# Nanobody variants against a bacterial nucleotidyltransferase domain

The target is a bacterial polymerase beta nucleotidyltransferase domain-containing protein.

Target sequence, which may cover just one domain: MDINNAIKILSESGCKEIFLFGSLVNGNFTNKSDIDIAVNGIKANEYFKILGKLIFSLNNSVDLVDLDENSRFVKFLLKKEELIRVA

Starting nanobody, numbered sequentially along the chain: QVQLQESGGGLEQPGGSLRLSCATSGVTLTRSNRGWYRQAPGKQRELVATFGVAGRKYYADFVEGRFTISRDNAKNTVYLQMNGLRPEDTAVYYCHAERYSGSYSSTDEYWGQGTQVTVSS

Folding the sequences together gives this model.
């Protein structure tokens, strides 16, 4: 299952907390759905390497959001989305 | 140097449509959120729609499926197709880009000059 593979990759990369959101939380997930992941505790210089590893290793389309980023986008996401901790 | 330039605003009737364009010139933006914000008089600027760093589309709840963000990477242009326009959509719409800078530093961000969208009541 792609979710388990994503958690393993992220845990091995040193992420402190791993959350899911989007279709996985809303109950509309299918084999063609995107996997929306939010994390904290990653090193900023590792973000794109980790994203690349997820894209390469998973069958579903994936998004990776760095919750530690001080940006308008992360603030929007935290207001809009329900995050479910999975690790 | 990065410059964002909006076009496509104007006056519309309720239920009408507009398509906004945002051309990027200068250095090509990589690793960036790119999208649209709006600001009505006396209100805070709010996100309308954006592409995340990994390319996922995000929309504010008030969009309610009426707007579609898209892009043409060959032209360095982001679009907002606005359908089902309502008077409350009246605002200045700003193109925005925000480069991922990581967990510990401020994010580089860029704004266009804005384009007025007016929907008659």

The structures here are models rather than measurements, so read every effect on binding as a prediction.

## 1. A54F

What happens when CDR2 carries A54F? The predicted effect is strongly negative. The binder's Ala54 rests against target Leu51 and Asp63, whereas the mutant cannot be placed on the target with confidence. A phenyl ring is probably too bulky for a spot that a methyl group already reaches. The starting nanobody remains the best design so far.

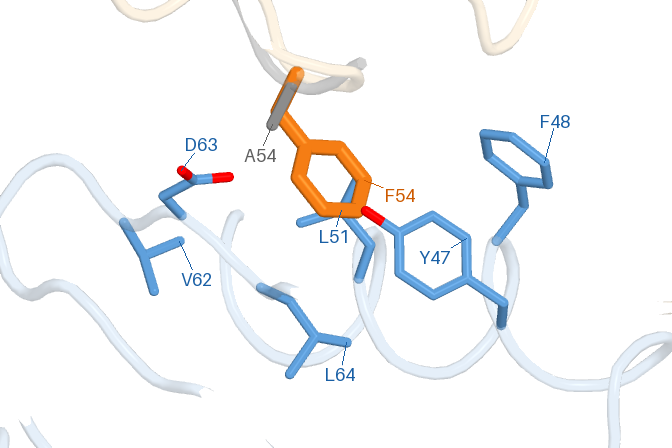
A54F overlaid on the earlier pose near target Phe48, Leu51 and Asp63, with the old side chain gray, the new one orange and target residues blue. Dashes in these pictures mark polar contacts in a single prediction; only those that persist from model to model count as bonds in the text.

## 2. R99Y

How does R99Y, in CDR3, compare with the starting design? Its predicted effect is about neutral, and it is not kept. The binder's Arg99 only grazes target Glu69, and tyrosine makes no lasting contact, so this side chain seems to contribute little.

Other contacts shift without net benefit. Binder Asn33 gains a hydrogen bond to target Glu69, binder Ala54 leaves target Leu51, and binder Arg56 trades target Asp34 for Phe21 and Glu81.

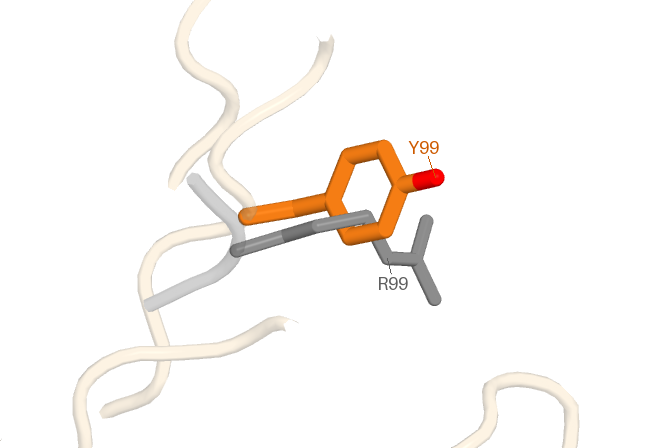
R99Y, with no target residue close enough to be drawn.

## 3. R99I/E109Q

What follows from the CDR3 pair R99I/E109Q? This mutant has a large negative predicted effect and is dropped. No reliable binding arrangement emerges. The binder's Glu109 normally forms a salt bridge with target Arg72, which uncharged glutamine cannot reproduce. Since position 99 tolerates tyrosine, the lost charge is the likelier cause, although isoleucine could also disturb the loop.

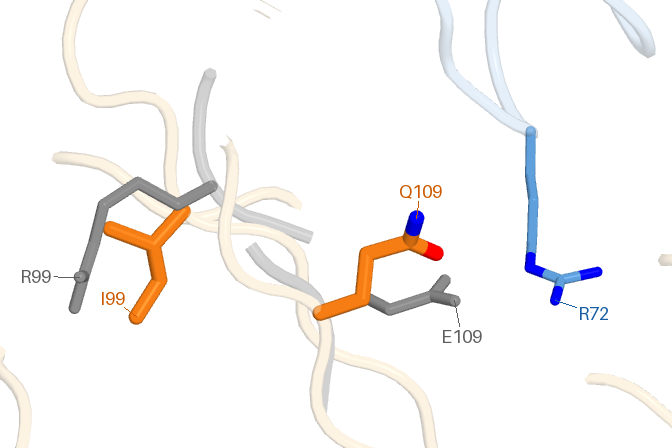
R99I/E109Q overlaid on the earlier pose, with target Arg72.

## 4. Y58N/S103K

How does the binder fare with Y58N in CDR2 and S103K in CDR3? The predicted effect is sharply negative, so neither replacement is retained. The binder's Tyr58 hydrogen-bonds to target Asp63 and lies against Phe73, while its Ser103 hydrogen-bonds to target Asp66 and touches Asp68.

Asparagine lacks tyrosine's ring and reach, and lysine, though its charge suits aspartates, is much longer than serine. Either could explain why the mutant has no dependable placement.

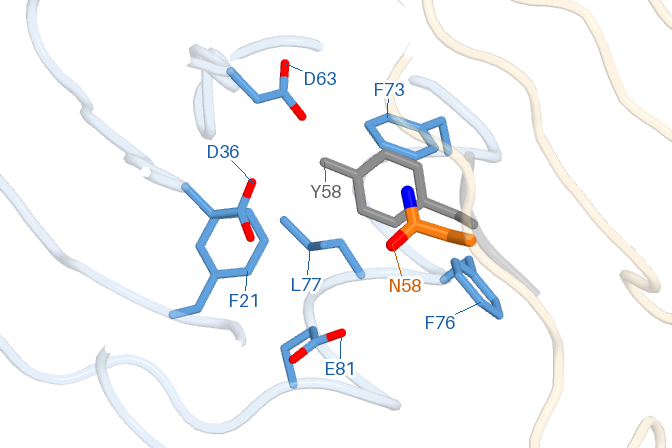
Y58N overlaid on the earlier pose near target Asp63, Phe73 and Leu77.

## 5. Y59A/S101G

What does Y59A/S101G, spanning CDR2 and CDR3, do? It is discarded, with a strongly negative predicted effect. The binder's Tyr59 only brushes target Phe76 and Lys80, and its Ser101 is just as marginal beside target Ala44 and Glu69.

Such faint contacts do not explain why the modelled complex becomes uncertain. Removing a ring and introducing a flexible glycine may instead unsettle the binder's own loops.

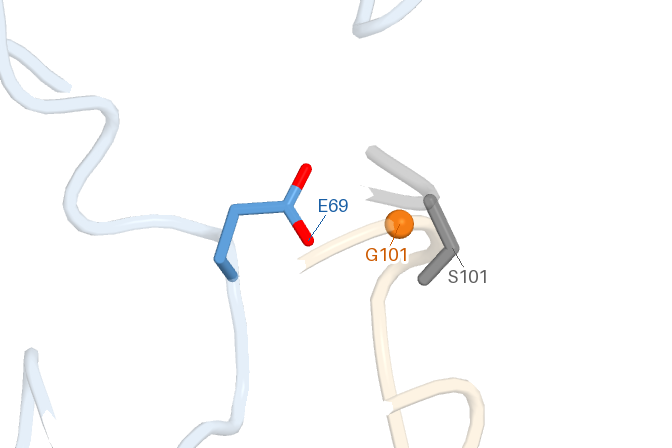
S101G, with target Glu69.

## 6. Y58F

What is the result of Y58F on its own? The predicted effect is negative by a wide margin, and tyrosine stays. Phenylalanine keeps the ring that meets target Phe73 but lacks the hydroxyl that hydrogen-bonds to target Asp63. Losing that one group leaves the binder without a convincing fit, which suggests that the hydrogen bond helps fix CDR2 in place.

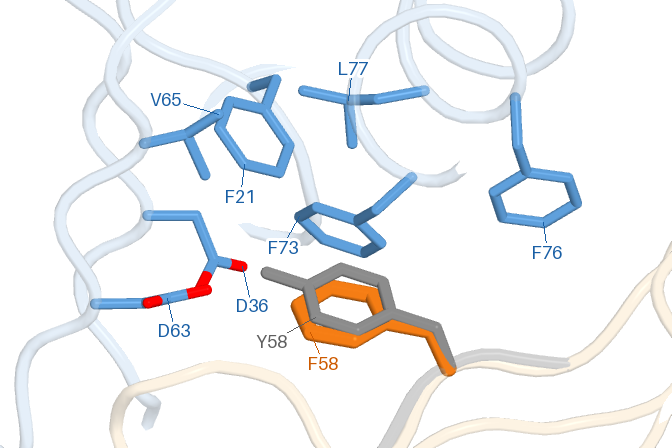
Y58F overlaid on the earlier pose near target Asp36, Asp63 and Phe73.

## 7. S103D/T107K

How does S103D/T107K in CDR3 turn out? Its predicted effect is heavily negative, and the best design so far is unchanged. Originally, binder Ser103 hydrogen-bonds to target Asp66, and binder Thr107 to the backbone of target Asn70.

Aspartate would bring negative charge toward target Asp66 and Asp68, while lysine removes threonine's short-reaching hydroxyl. The mutant's position on the target is unresolved, and the two replacements cannot be judged separately.

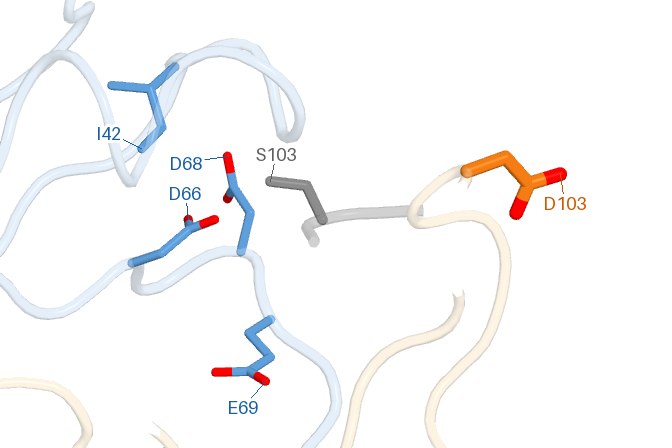
S103D overlaid on the earlier pose near target Asp66, Asp68 and Glu69.

## 8. R56I/Y58F

What comes of combining R56I/Y58F in CDR2? A large negative effect is predicted, and the pair is set aside. The binder's Arg56 forms salt bridges with target Asp34 and Asp36 and lies against Asp63. Isoleucine offers this acidic patch no charge, and no trustworthy complex is found. However, Y58F is already enough for such a loss, so this mutant cannot show what the arginine is worth.

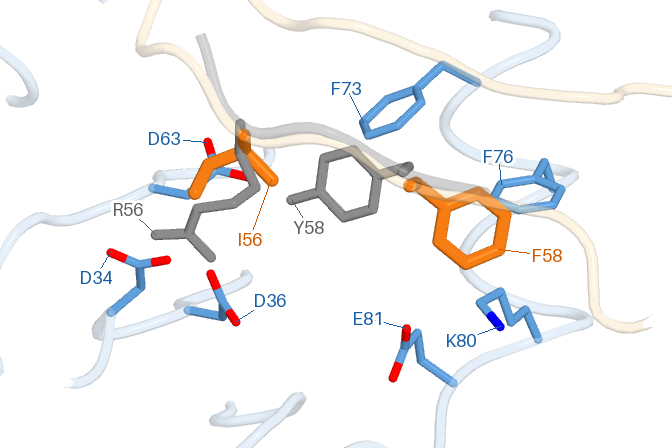
R56I/Y58F overlaid on the earlier pose near target Asp34, Asp36, Asp63 and Phe73.

## 9. Y100F

What does Y100F do in CDR3? The predicted effect is strongly negative, so it is not carried forward. The binder's Tyr100 nestles against target Tyr47, Phe48, Asp66 and Glu69, and hydrogen-bonds to Asp66. With phenylalanine, the binder no longer settles into a credible position. The ring alone appears insufficient, probably because the target's aspartate needs a polar partner here.

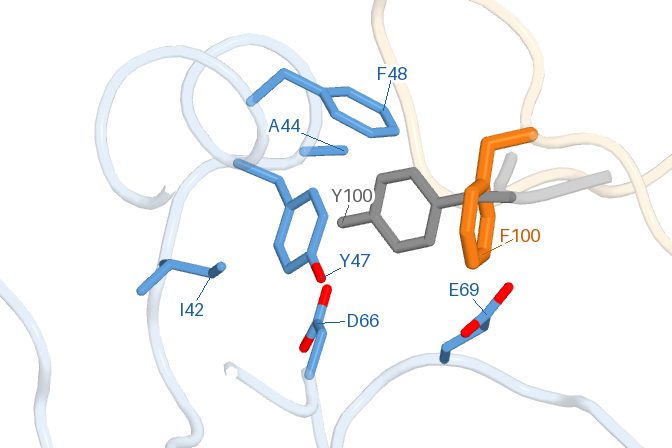
Y100F overlaid on the earlier pose near target Tyr47, Phe48, Asp66 and Glu69.

## 10. S101Y

How does the CDR3 replacement S101Y fare? It has a markedly negative predicted effect and is rejected. Binder Ser101 has only glancing contact with target Ala44 and Glu69, yet tyrosine leaves the whole placement in doubt. The contacts do not account for this; the loop's shape may depend on serine.

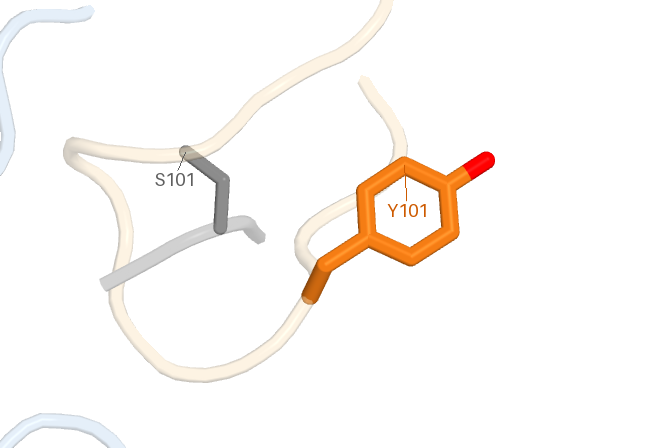
S101Y, with no target residue close enough to be drawn.

## 11. H96F/Y100R

What happens with H96F/Y100R in CDR3? The predicted effect is positive, and this mutant becomes the best design so far. Where binder His96 hardly reaches target Arg72, Phe96 lies against it, and an aromatic face is a good partner for arginine. Binder Arg100 gives up tyrosine's contacts with target Tyr47 and Phe48, but touches Ala44 and forms salt bridges with Asp66 and Glu69. It thus still gives Asp66 a polar partner, now a charged one.

Elsewhere, binder Arg56 gains a hydrogen bond to target Ser61, and the backbones of binder Ser105 and target Asn70 hydrogen-bond. Binder Ser103 loses target Asp66 and Asp68. The gain belongs to the pair, since neither replacement is tested alone.

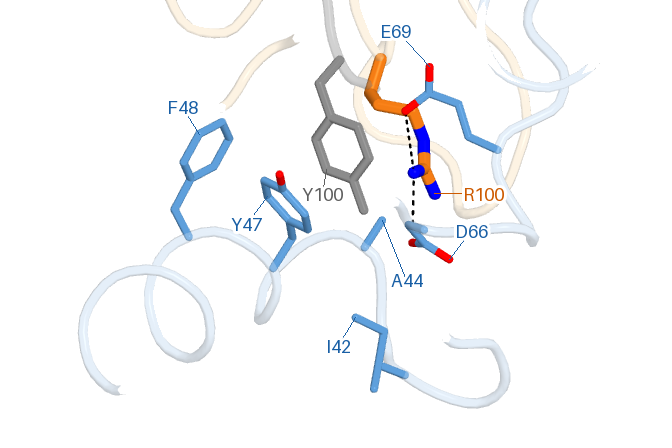
Y100R among target Ala44, Tyr47, Phe48, Asp66 and Glu69.

## 12. F96Y

How does F96Y compare with the best design so far? Its predicted effect is strongly negative, and Phe96 is retained. Tyrosine still lies against target Arg72, and the only contact lost is the hydrogen bond from binder Arg56 to target Ser61. That hardly explains so large a drop, though the added hydroxyl may be difficult to accommodate.

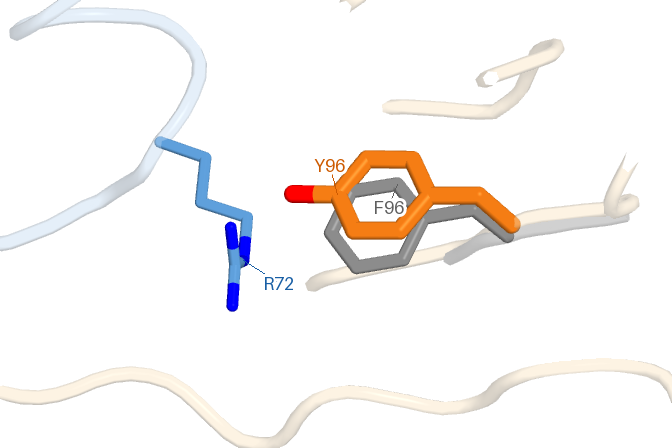
F96Y beside target Arg72.

## 13. N33G

What does N33G in CDR1 bring? The result is a large negative predicted effect, so asparagine stays. In the best design so far, binder Asn33 hydrogen-bonds to target Glu69 and touches Phe73. Glycine has no side chain for either role and may also loosen the backbone, which could explain why the mutant cannot be positioned reliably.

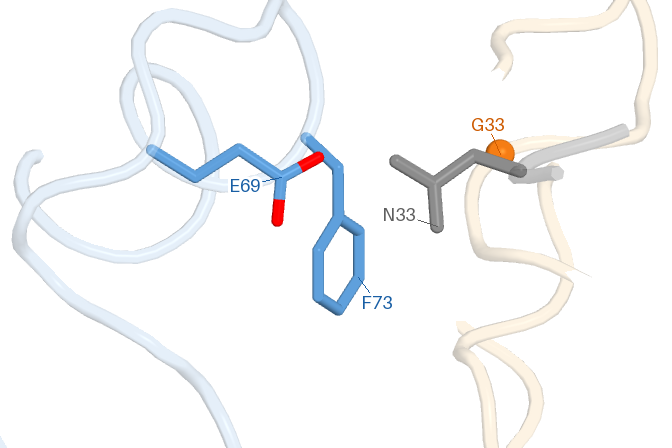
N33G near target Glu69 and Phe73.

## 14. E98L/R100K

What is the outcome of E98L/R100K in CDR3? The predicted effect is severely negative, and both replacements are dropped. Binder Glu98 sits near the like-charged target Glu69, but it also contacts target Ser71 and Arg72 and hydrogen-bonds to the backbone of Arg72 and Phe73. Leucine would remove any repulsion along with those bonds.

Lysine keeps the charge of binder Arg100 but lacks its broad guanidinium group for engaging target Asp66 and Glu69. Either change could be why no well-defined complex forms.

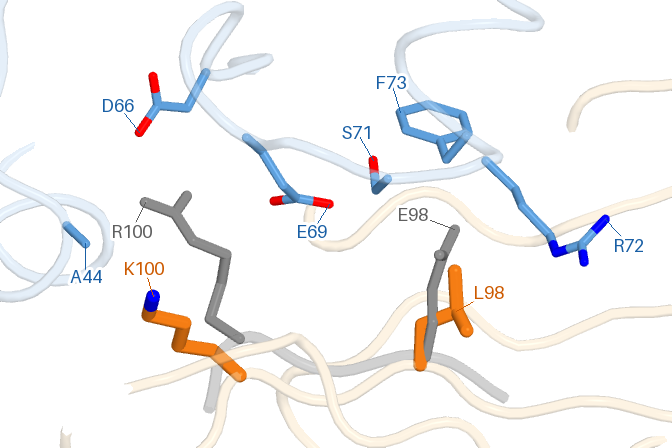
E98L/R100K overlaid on the earlier pose near target Asp66, Glu69, Arg72 and Phe73.

## 15. G52S

What does G52S do in CDR2? With a positive predicted effect, it becomes the best design so far. Binder Gly52 makes no lasting contact, whereas serine hydrogen-bonds to target Asp63 and touches Phe73. Binder Tyr58 also gains contact with target Phe21. Serine seems small enough to fit while supplying another hydroxyl to the aspartate that Tyr58 already engages.

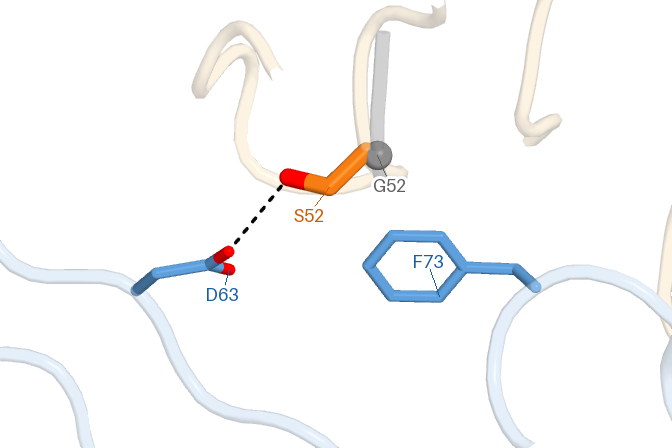
G52S beside target Asp63 and Phe73.

## 16. R100Y/Y104R

How does R100Y/Y104R in CDR3 compare? The predicted effect is essentially neutral, so the pair is not adopted. Restoring binder Tyr100 recovers contact with target Tyr47 and Phe48 and swaps the salt bridge to Asp66 for a hydrogen bond.

Binder Tyr104 only skims target Ala44, but Arg104 forms a salt bridge with target Asp66, touches Asp68 and hydrogen-bonds to the backbone of Ile42. Meanwhile, the backbone bond between binder Ser105 and target Asn70 disappears. The positive charge can apparently reach Asp66 from either position.

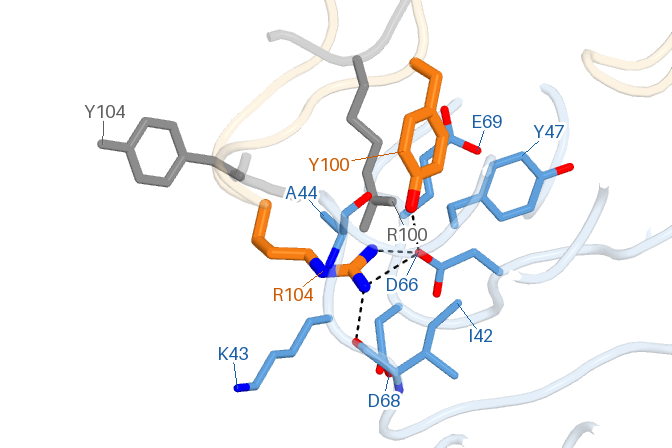
R100Y/Y104R near target Ile42, Tyr47, Asp66 and Asp68.

## What this target wants from a binder

The best design overall carries G52S/H96F/Y100R. It is predicted to be far better than the start, though its modelled interface is only moderately certain.

Final sequence: QVQLQESGGGLEQPGGSLRLSCATSGVTLTRSNRGWYRQAPGKQRELVATFSVAGRKYYADFVEGRFTISRDNAKNTVYLQMNGLRPEDTAVYYCFAERRSGSYSSTDEYWGQGTQVTVSS

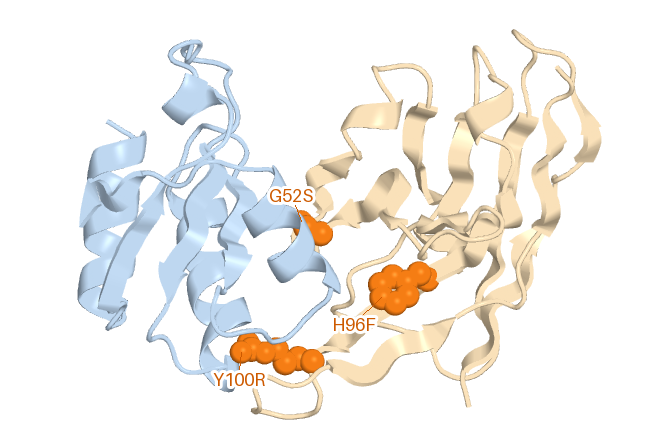
The final complex, with the target pale blue, the binder pale orange and the side chains that differ from the start as orange spheres.

In CDR2, the predictions favor hydroxyls on binder Ser52 and Tyr58 for target Asp63, a small residue at 54, and retaining Arg56 beside target Asp34 and Asp36. Binder Val53, Thr50 and Leu47 cover the aromatic surface of target Tyr47, Phe48, Phe73 and Phe76.

In CDR3, they favor arginine or tyrosine at binder position 100, facing target Asp66. Around target Arg72, they favor binder Phe96, Glu98 and Glu109, supported by framework Tyr37 and Trp111. Evidence for the glutamates comes only from paired replacements.

The predictions argue against removing the polar group at binder position 58 or 100, stripping Asn33 to glycine, or placing phenylalanine at 54 or tyrosine at 96. They also favor leaving Ser101 alone, even though it makes so little contact with the target.